Biochemist: The target is fluorescence recovery protein, which helps cyanobacteria switch off photoprotection, and the binder is a 93-residue minibinder.

Target sequence: MDVQQVETGNEGIENGWSLEEQAIARKVFDLAYEREIAGLMRWVNEQAGSITQVDDMWRLHDFLSAKRHDLDGKYDFRYPFLVMVFAQLVKEDWLKIPELEGLDPSKRAKISALSKM

Starting binder sequence: SLDGLTPAEEAERLFETRRRFLDALREYLPRILAAAEGGASLADLRARIEAFARDSAAELRRQGYDVEPLGRFIEFHERFVLYEAAERVRARQ

In silico complex, binder last:
């Protein structure tokens, strides 16, 4: 027997993410994205300084195209997928577990366990 | 190289392979979670999720993608789906 109560304030809950959790999720998602983009821009500036032939430019373009596809696949802000998104971002050191403070403990435990795989 | 791909081309193919797997997963997840909510056993759900991962990898190989570098990526997502399905089974109890 599954007993579920309809709580006052269920309005705005998305797939088990409360409004407070949604705000935290947006904040840390954007923070991780900003960190990764800053790293990518630094890398691009370094590679641009090493261009000596036109093929160096085409290789840089091809890498950026591939990286954009990777970022588009990784940074998916849909609530059913956010636990796995955050786990990957923690695994890659774009986020730290303490930065997830305020998320439900069960979510933080899943993210921590997945990030260590 | 006799392989015919530069390192950049290999990276692009790898990321495309990841993206294609994620697209399949995004389509699959609602269906397996509905089965979990609808009374499927955890043993049955585990078997279906393992088959999904195996069949998705096989399909990517048939399309010419190299899935060997994605083994841990696929395992990561398979584990995520199983965690979510197991929660639905427990909540049903």
């Amino acid at each position: 027997m599954d007993v579920q109560q309809v709580e006052t304030g269920n309005e705005g809950i998305e797939n088990g993410w409360s409004l407070e959790e949604q705000a935290i999720a947006r904040k840390v998602f954007d923070l991780a994205y900003e960190r990764e983009i800053a790293g990518l821009m630094r890398w691009v500036n370094e590679q641009a300084g090493s261009i000596t032939q036109v093929d160096d430019m085409w290789r840089l373009h091809d890498f950026l195209s591939a990286k954009r596809h990777d970022l588009d696949g990784k940074y998916d802000f849909r609530y059913p997928f956010l636990v796995m998104v955050f786990a990957q971002l923690v695994k890659e050191d774009w986020l730290k577990i303490p930065e997830l403070e305020g998320l439900d403990p069960s979510k933080r435990a899943k993210i921590s366990a997945l990030s260590k795989m | 190289s006799l392989d015919g791909l530069t390192p950049a081309e290999e990276a692009e193919r790898l990321f495309e392979t990841r993206r294609r797997f994620l697209d399949a997963l995004r389509e699959y997840l609602p269906r397996i979670l509905a089965a979990a909510e609808g009374g499927a056993s955890l043993a049955d759900l585990r078997a279906r999720i393992e088959a999904f991962a195996r069949d998705s990898a096989a399909e990517l190989r048939r399309q010419g993608y190299d899935v060997e570098p994605l083994g841990r990526f696929i395992e990561f997502h398979e584990r995520f789906v199983l965690y979510e399905a197991a929660e639905r089974v427990r909540a049903r109890q």

What is the site like?

Structural biologist: It is mostly helical. Binder helix 1 runs past the target's Asp70, Asp76 and Phe81, while helix 3 covers a hydrophobic patch around target Met84 and Leu114 and forms salt bridges with Lys110. All structures and outcomes here come from computed predictions, not from measurements.

Biochemist: Each trial starts from the best design so far, the parent. What happens with Arg18 to Phe?

Structural biologist: Arg18, on helix 1, forms a salt bridge with target Asp70. The replacement is predicted to impair binding. The variant has no reliable placement on the target, so loss of the charge pair is only a plausible cause.

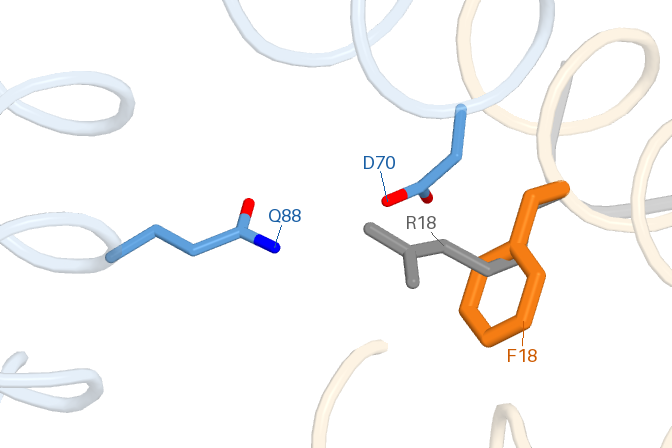
Arg18 to Phe, overlaid on the parent's pose, with the old side chain gray, the new one orange, and target Asp70 and Gln88 blue. Each close-up shows one of several predicted models, with close polar atoms joined by dashes; a bond that most other predictions lack is treated as absent in the text.

Biochemist: And Ala91 to Ser?

Structural biologist: Ala91, near the end of helix 3, has no consistent contact with the target. Computed binding goes down, and the complex becomes uncertain. Contacts do not explain this, though serine generally favors helices less than alanine.

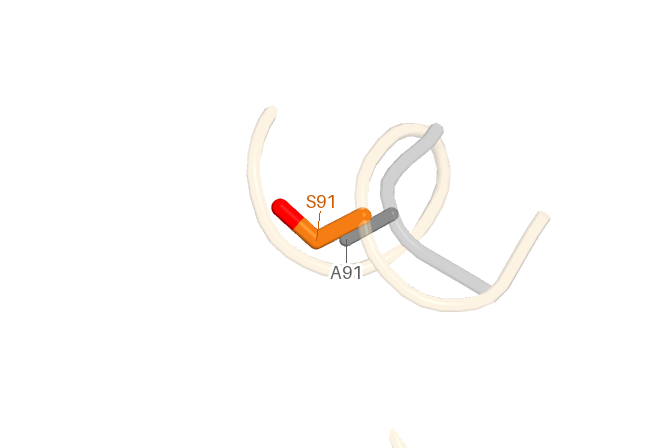
Ala91 to Ser, with no target residue near enough to draw.

Biochemist: What about Arg18 to Tyr?

Structural biologist: This again removes the arginine paired with target Asp70. It is predicted to be damaging, and no dependable pose emerges. A hydroxyl on the ring apparently cannot stand in for a flexible, charged side chain.

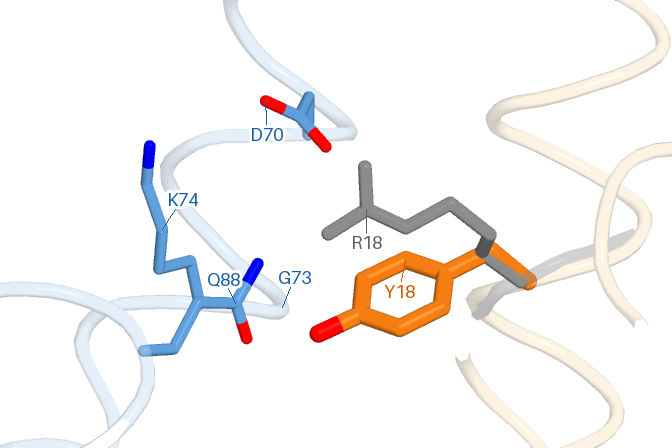
Arg18 to Tyr, overlaid on the parent's pose, near target Asp70, Gly73, Lys74 and Gln88.

Biochemist: How does Arg79 to Tyr fare?

Structural biologist: Arg79, on helix 3, rests against target Leu114 and Met117. Computed binding falls. The model cannot place the variant with confidence; perhaps a rigid ring fits here less easily than arginine's pliable chain.

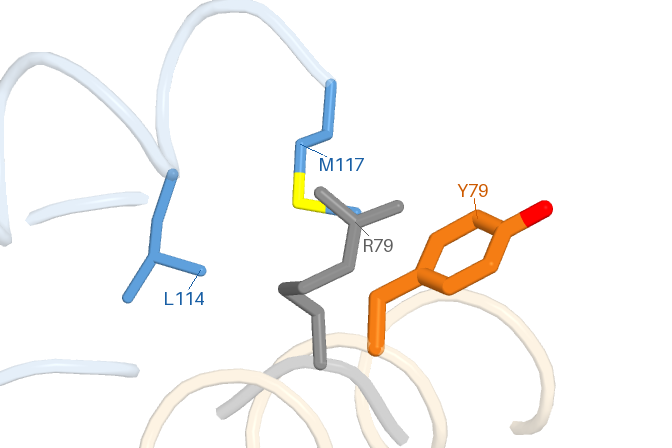
Arg79 to Tyr, beside target Leu114 and Met117.

Biochemist: And Arg79 to Trp?

Structural biologist: The same contacts with target Leu114 and Met117 are at stake. This too is predicted to impair binding, with an unresolved pose, so the starting design remains the parent. Hydrophobic neighbors evidently do not guarantee that an aromatic ring will fit.

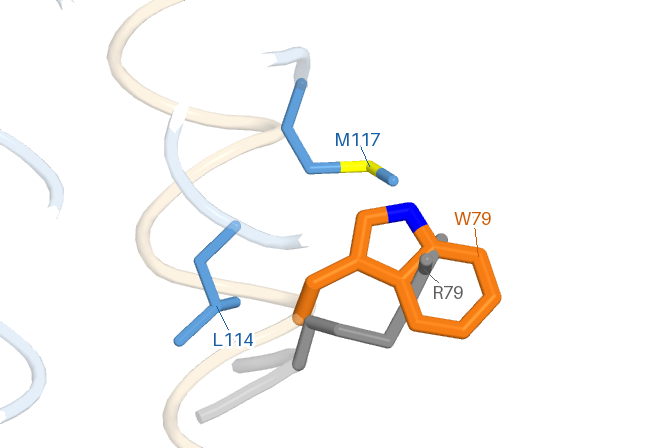
Arg79 to Trp, beside target Leu114 and Met117.

Biochemist: What does Arg26 to Glu do?

Structural biologist: Arg26, on helix 1, forms a salt bridge with target Asp76, hydrogen-bonds to the Gly73 backbone and touches Phe81, but lies near the target's positive Arg78. The replacement is predicted to improve binding greatly, and this variant becomes the parent.

Glu26 pairs with target Arg78 and still touches Phe81. The binder also shifts: its Leu22 meets target Phe81, its Leu25 leaves target Met84, and its Phe76 trades target Ala87 and Gln88 for Met117. Turning repulsion into attraction probably outweighs the lost bonds.

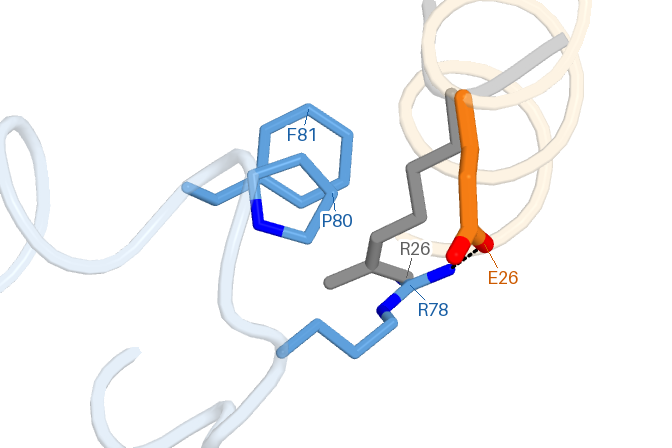
Arg26 to Glu, with the old binder overlaid on the new pose, near target Arg78, Pro80 and Phe81.

Biochemist: What about Leu22 to Tyr together with Tyr83 to Asp?

Structural biologist: Leu22, on helix 1, lies against target Phe81, and Tyr83, on helix 3, against target Lys110. Computed binding drops sharply, leaving no trustworthy pose. Crowding at position 22 or lost packing at 83 could be responsible, but this trial cannot separate them.

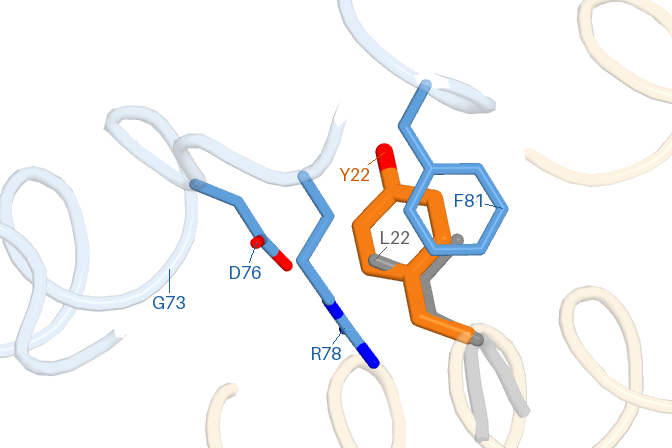
Leu22 to Tyr, among target Gly73, Asp76, Arg78 and Phe81.

Biochemist: And Phe76 to Trp?

Structural biologist: In the parent, Phe76 on helix 3 touches target Met84 and Met117. The replacement is predicted to be advantageous and is carried forward. Trp76 keeps target Met84 and reaches Ala87, Gln88 and Leu114 in place of Met117. Its larger ring probably covers this largely nonpolar surface more fully.

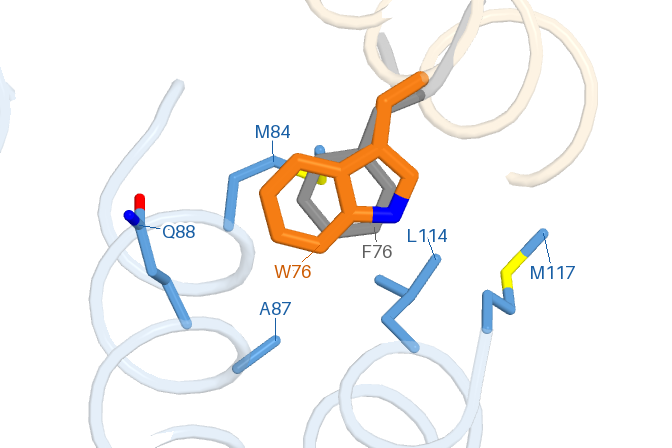
Phe76 to Trp, with target Met84, Ala87, Gln88, Leu114 and Met117.

Biochemist: How about Leu25 to Tyr?

Structural biologist: Leu25, on helix 1, now sits against target Phe81. Tyrosine is predicted to be severely damaging. There is no credible pose to inspect, but a bulkier side chain with a polar tip may not fit where leucine does.

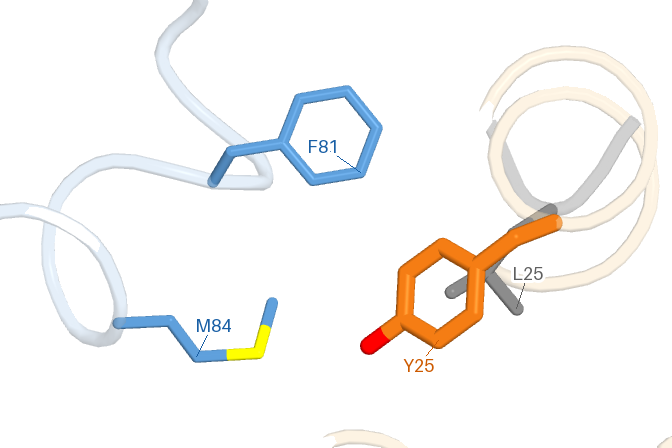
Leu25 to Tyr, near target Phe81 and Met84.

Biochemist: What happens with Leu22 to Gly?

Structural biologist: Leu22 also leans on target Phe81. Computed binding goes down steeply. Gly22 only grazes target Arg78 and Phe81, and a regained salt bridge between binder Arg18 and target Asp70 does not compensate. Glycine probably leaves a gap and may loosen the helix.

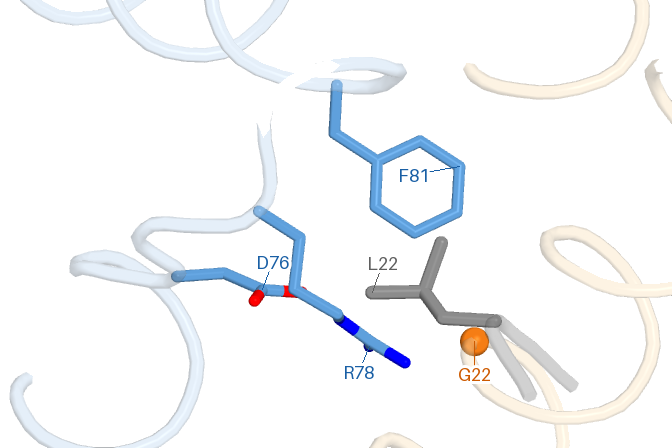
Leu22 to Gly, near target Asp76, Arg78 and Phe81.

Biochemist: And Arg19 to Pro combined with Trp76 to Phe?

Structural biologist: Arg19, on helix 1, just brushes target Arg78, while Trp76 covers target Met84, Ala87, Gln88 and Leu114. The pair is predicted to impair binding greatly. Pro19 makes a backbone hydrogen bond to target Arg78, but Phe76 retains only Met84, and binder Phe15 loses target Gly73. Both a proline-strained helix and the smaller ring could contribute.

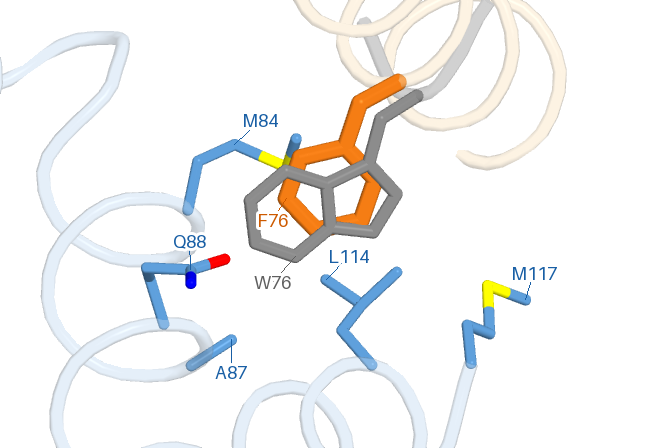
Trp76 to Phe, with target Met84, Ala87, Gln88, Leu114 and Met117.

Biochemist: What does Arg18 to Tyr do in this parent?

Structural biologist: Here Arg18 lies against target Gly73. Computed binding falls a long way, and the variant cannot be reliably positioned. Since this parent lacks the salt bridge to target Asp70, arginine's shape or hydrogen bonding may matter beyond that charge pair.

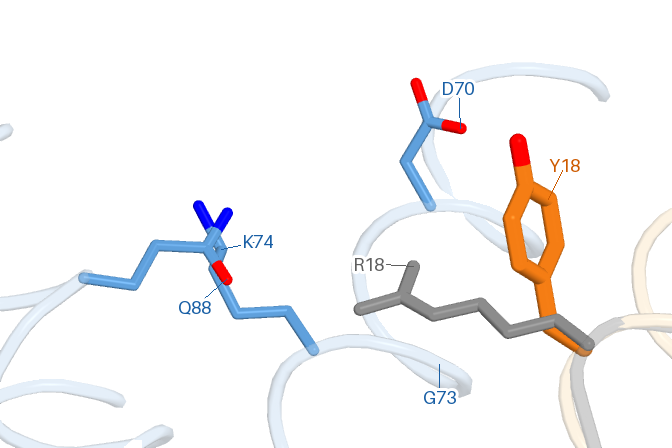
Arg18 to Tyr, overlaid on the parent's pose, with target Asp70, Gly73, Lys74 and Gln88.

Biochemist: How about Glu10 to Tyr with Phe15 to Lys?

Structural biologist: Both are on helix 1. Glu10 has no persistent target contact, and Phe15 touches target Asp72 and Gly73. Together the replacements are predicted to improve binding, and both enter the parent.

Tyr10 rests on target His69, and Lys15 on Asp72. Nearby, binder Ala11 moves from target Ala66 to Arg68. Target His69 loses binder Glu12 but gains Leu14, and its backbone hydrogen-bonds with binder Arg18. Ring packing and a positive charge near aspartate may both help, though neither replacement is tested alone.

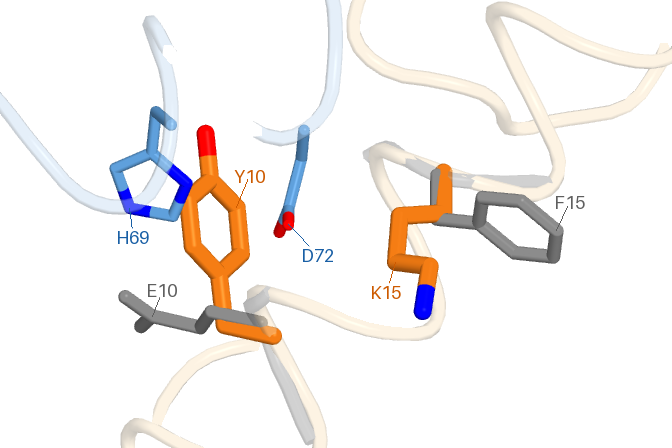
Glu10 to Tyr and Phe15 to Lys, with the old binder overlaid on the new pose, beside target His69 and Asp72.

Biochemist: What about Trp76 to Phe with Ala85 to Val?

Structural biologist: Trp76 now contacts just target Met84, and Ala85, also on helix 3, has no stable target partner. Computed binding goes down. Phe76 touches target Met84 and Gln88, Val85 gains no steady contact, and binder Phe80 loses target Leu114. That fits the earlier preference for tryptophan, although valine, a poorer helix former, may share the blame.

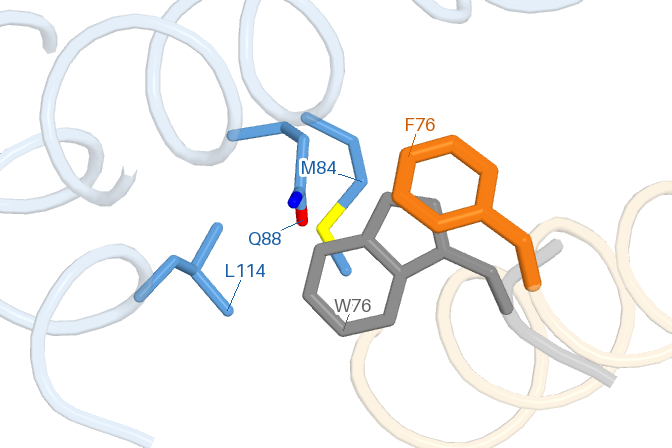
Trp76 to Phe, near target Met84, Gln88 and Leu114.

Biochemist: And Leu22 to Gly in this parent?

Structural biologist: Leu22 now nestles among target Asp76, Arg78 and Phe81, with a backbone hydrogen bond to Arg78. The replacement is predicted to be highly damaging. That bond survives, and binder Leu29 reaches target Phe81, but binder Tyr10, Arg18 and Glu26 lose their packing against target His69, Gly73 and Phe81, respectively. The leucine side chain seems to seat much of helix 1.

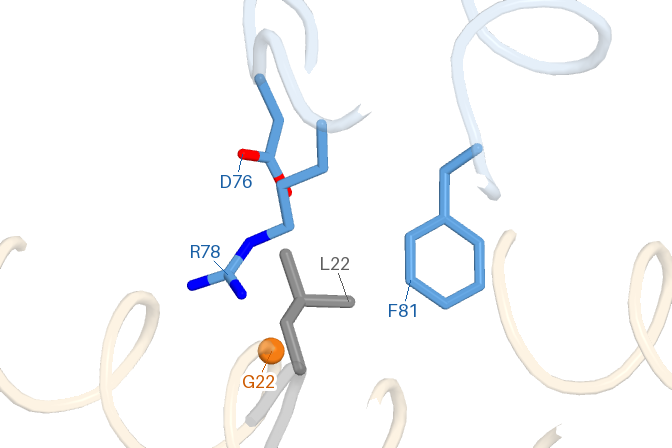
Leu22 to Gly, with target Asp76, Arg78 and Phe81.

Biochemist: How does Asp23 to Gln fare?

Structural biologist: Asp23, on helix 1, forms a salt bridge with target Arg78. Computed binding drops greatly. Gln23 hardly reaches that arginine, which also loses its backbone hydrogen bonds with binder Arg19 and Leu22. The negative charge probably holds this network together.

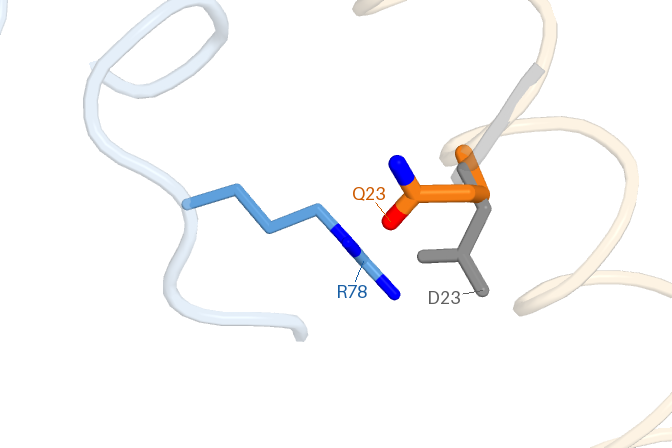
Asp23 to Gln, beside target Arg78.

Biochemist: And His77 to Leu?

Structural biologist: His77, on helix 3, sits against target Met84. Leucine is predicted to impair binding severely. It still touches that methionine, so the contacts do not explain the loss.

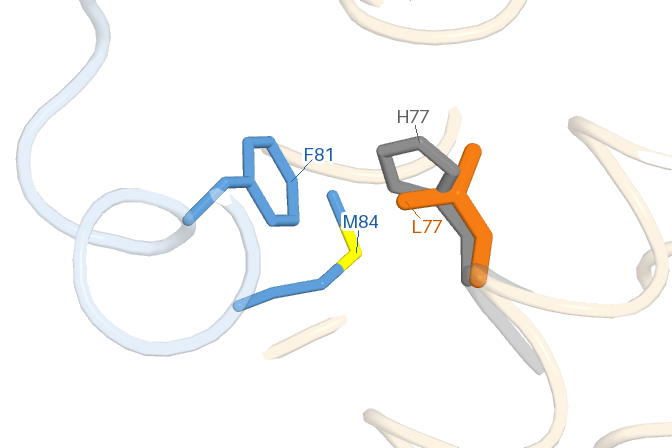
His77 to Leu, near target Phe81 and Met84.

Biochemist: Which design ranks highest overall?

Structural biologist: The one carrying Glu10 to Tyr, Phe15 to Lys, Arg26 to Glu and Phe76 to Trp. Its predicted binding is far better than the starting design's, and its interface is modelled with confidence.

Its sequence is: SLDGLTPAEYAERLKETRRRFLDALEEYLPRILAAAEGGASLADLRARIEAFARDSAAELRRQGYDVEPLGRFIEWHERFVLYEAAERVRARQ

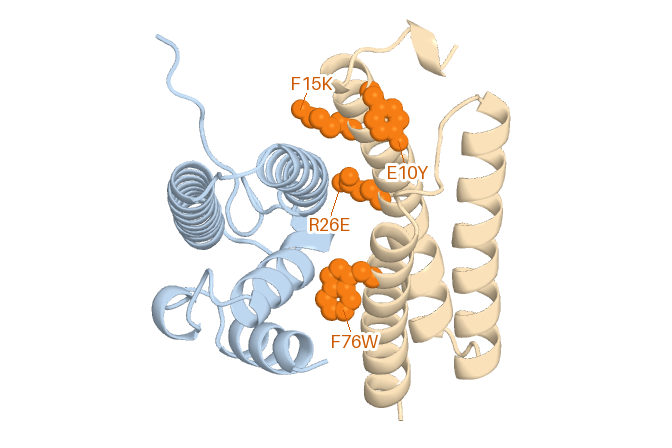
The whole final complex, with the target pale blue, the binder pale orange, and side chains that differ from the start as orange spheres.

Biochemist: So what does this target want from a binder?

Structural biologist: The predictions favor acidic residues at binder positions 23 and 26 to meet target Arg78, and leucines at 22 and 25 against target Phe81. Earlier in helix 1, they favor keeping Arg18 and, as a pair, Tyr10 and Lys15 beside target His69 and Asp72.

On helix 3, they prefer tryptophan to phenylalanine at 76 and histidine to leucine at 77, both against target Met84. Binder Phe80 and Tyr83 cover target Leu114, while binder Glu84 and Glu87 pair with target Lys110, though no trial isolates their contributions.

The predictions argue against a positive charge at binder position 26, a neutral amide at 23, glycine at 22, and the aromatic replacements tried at 18, 25 and 79. Overall, they favor matching the target's local charge and adding bulk only where its surface appears to have room.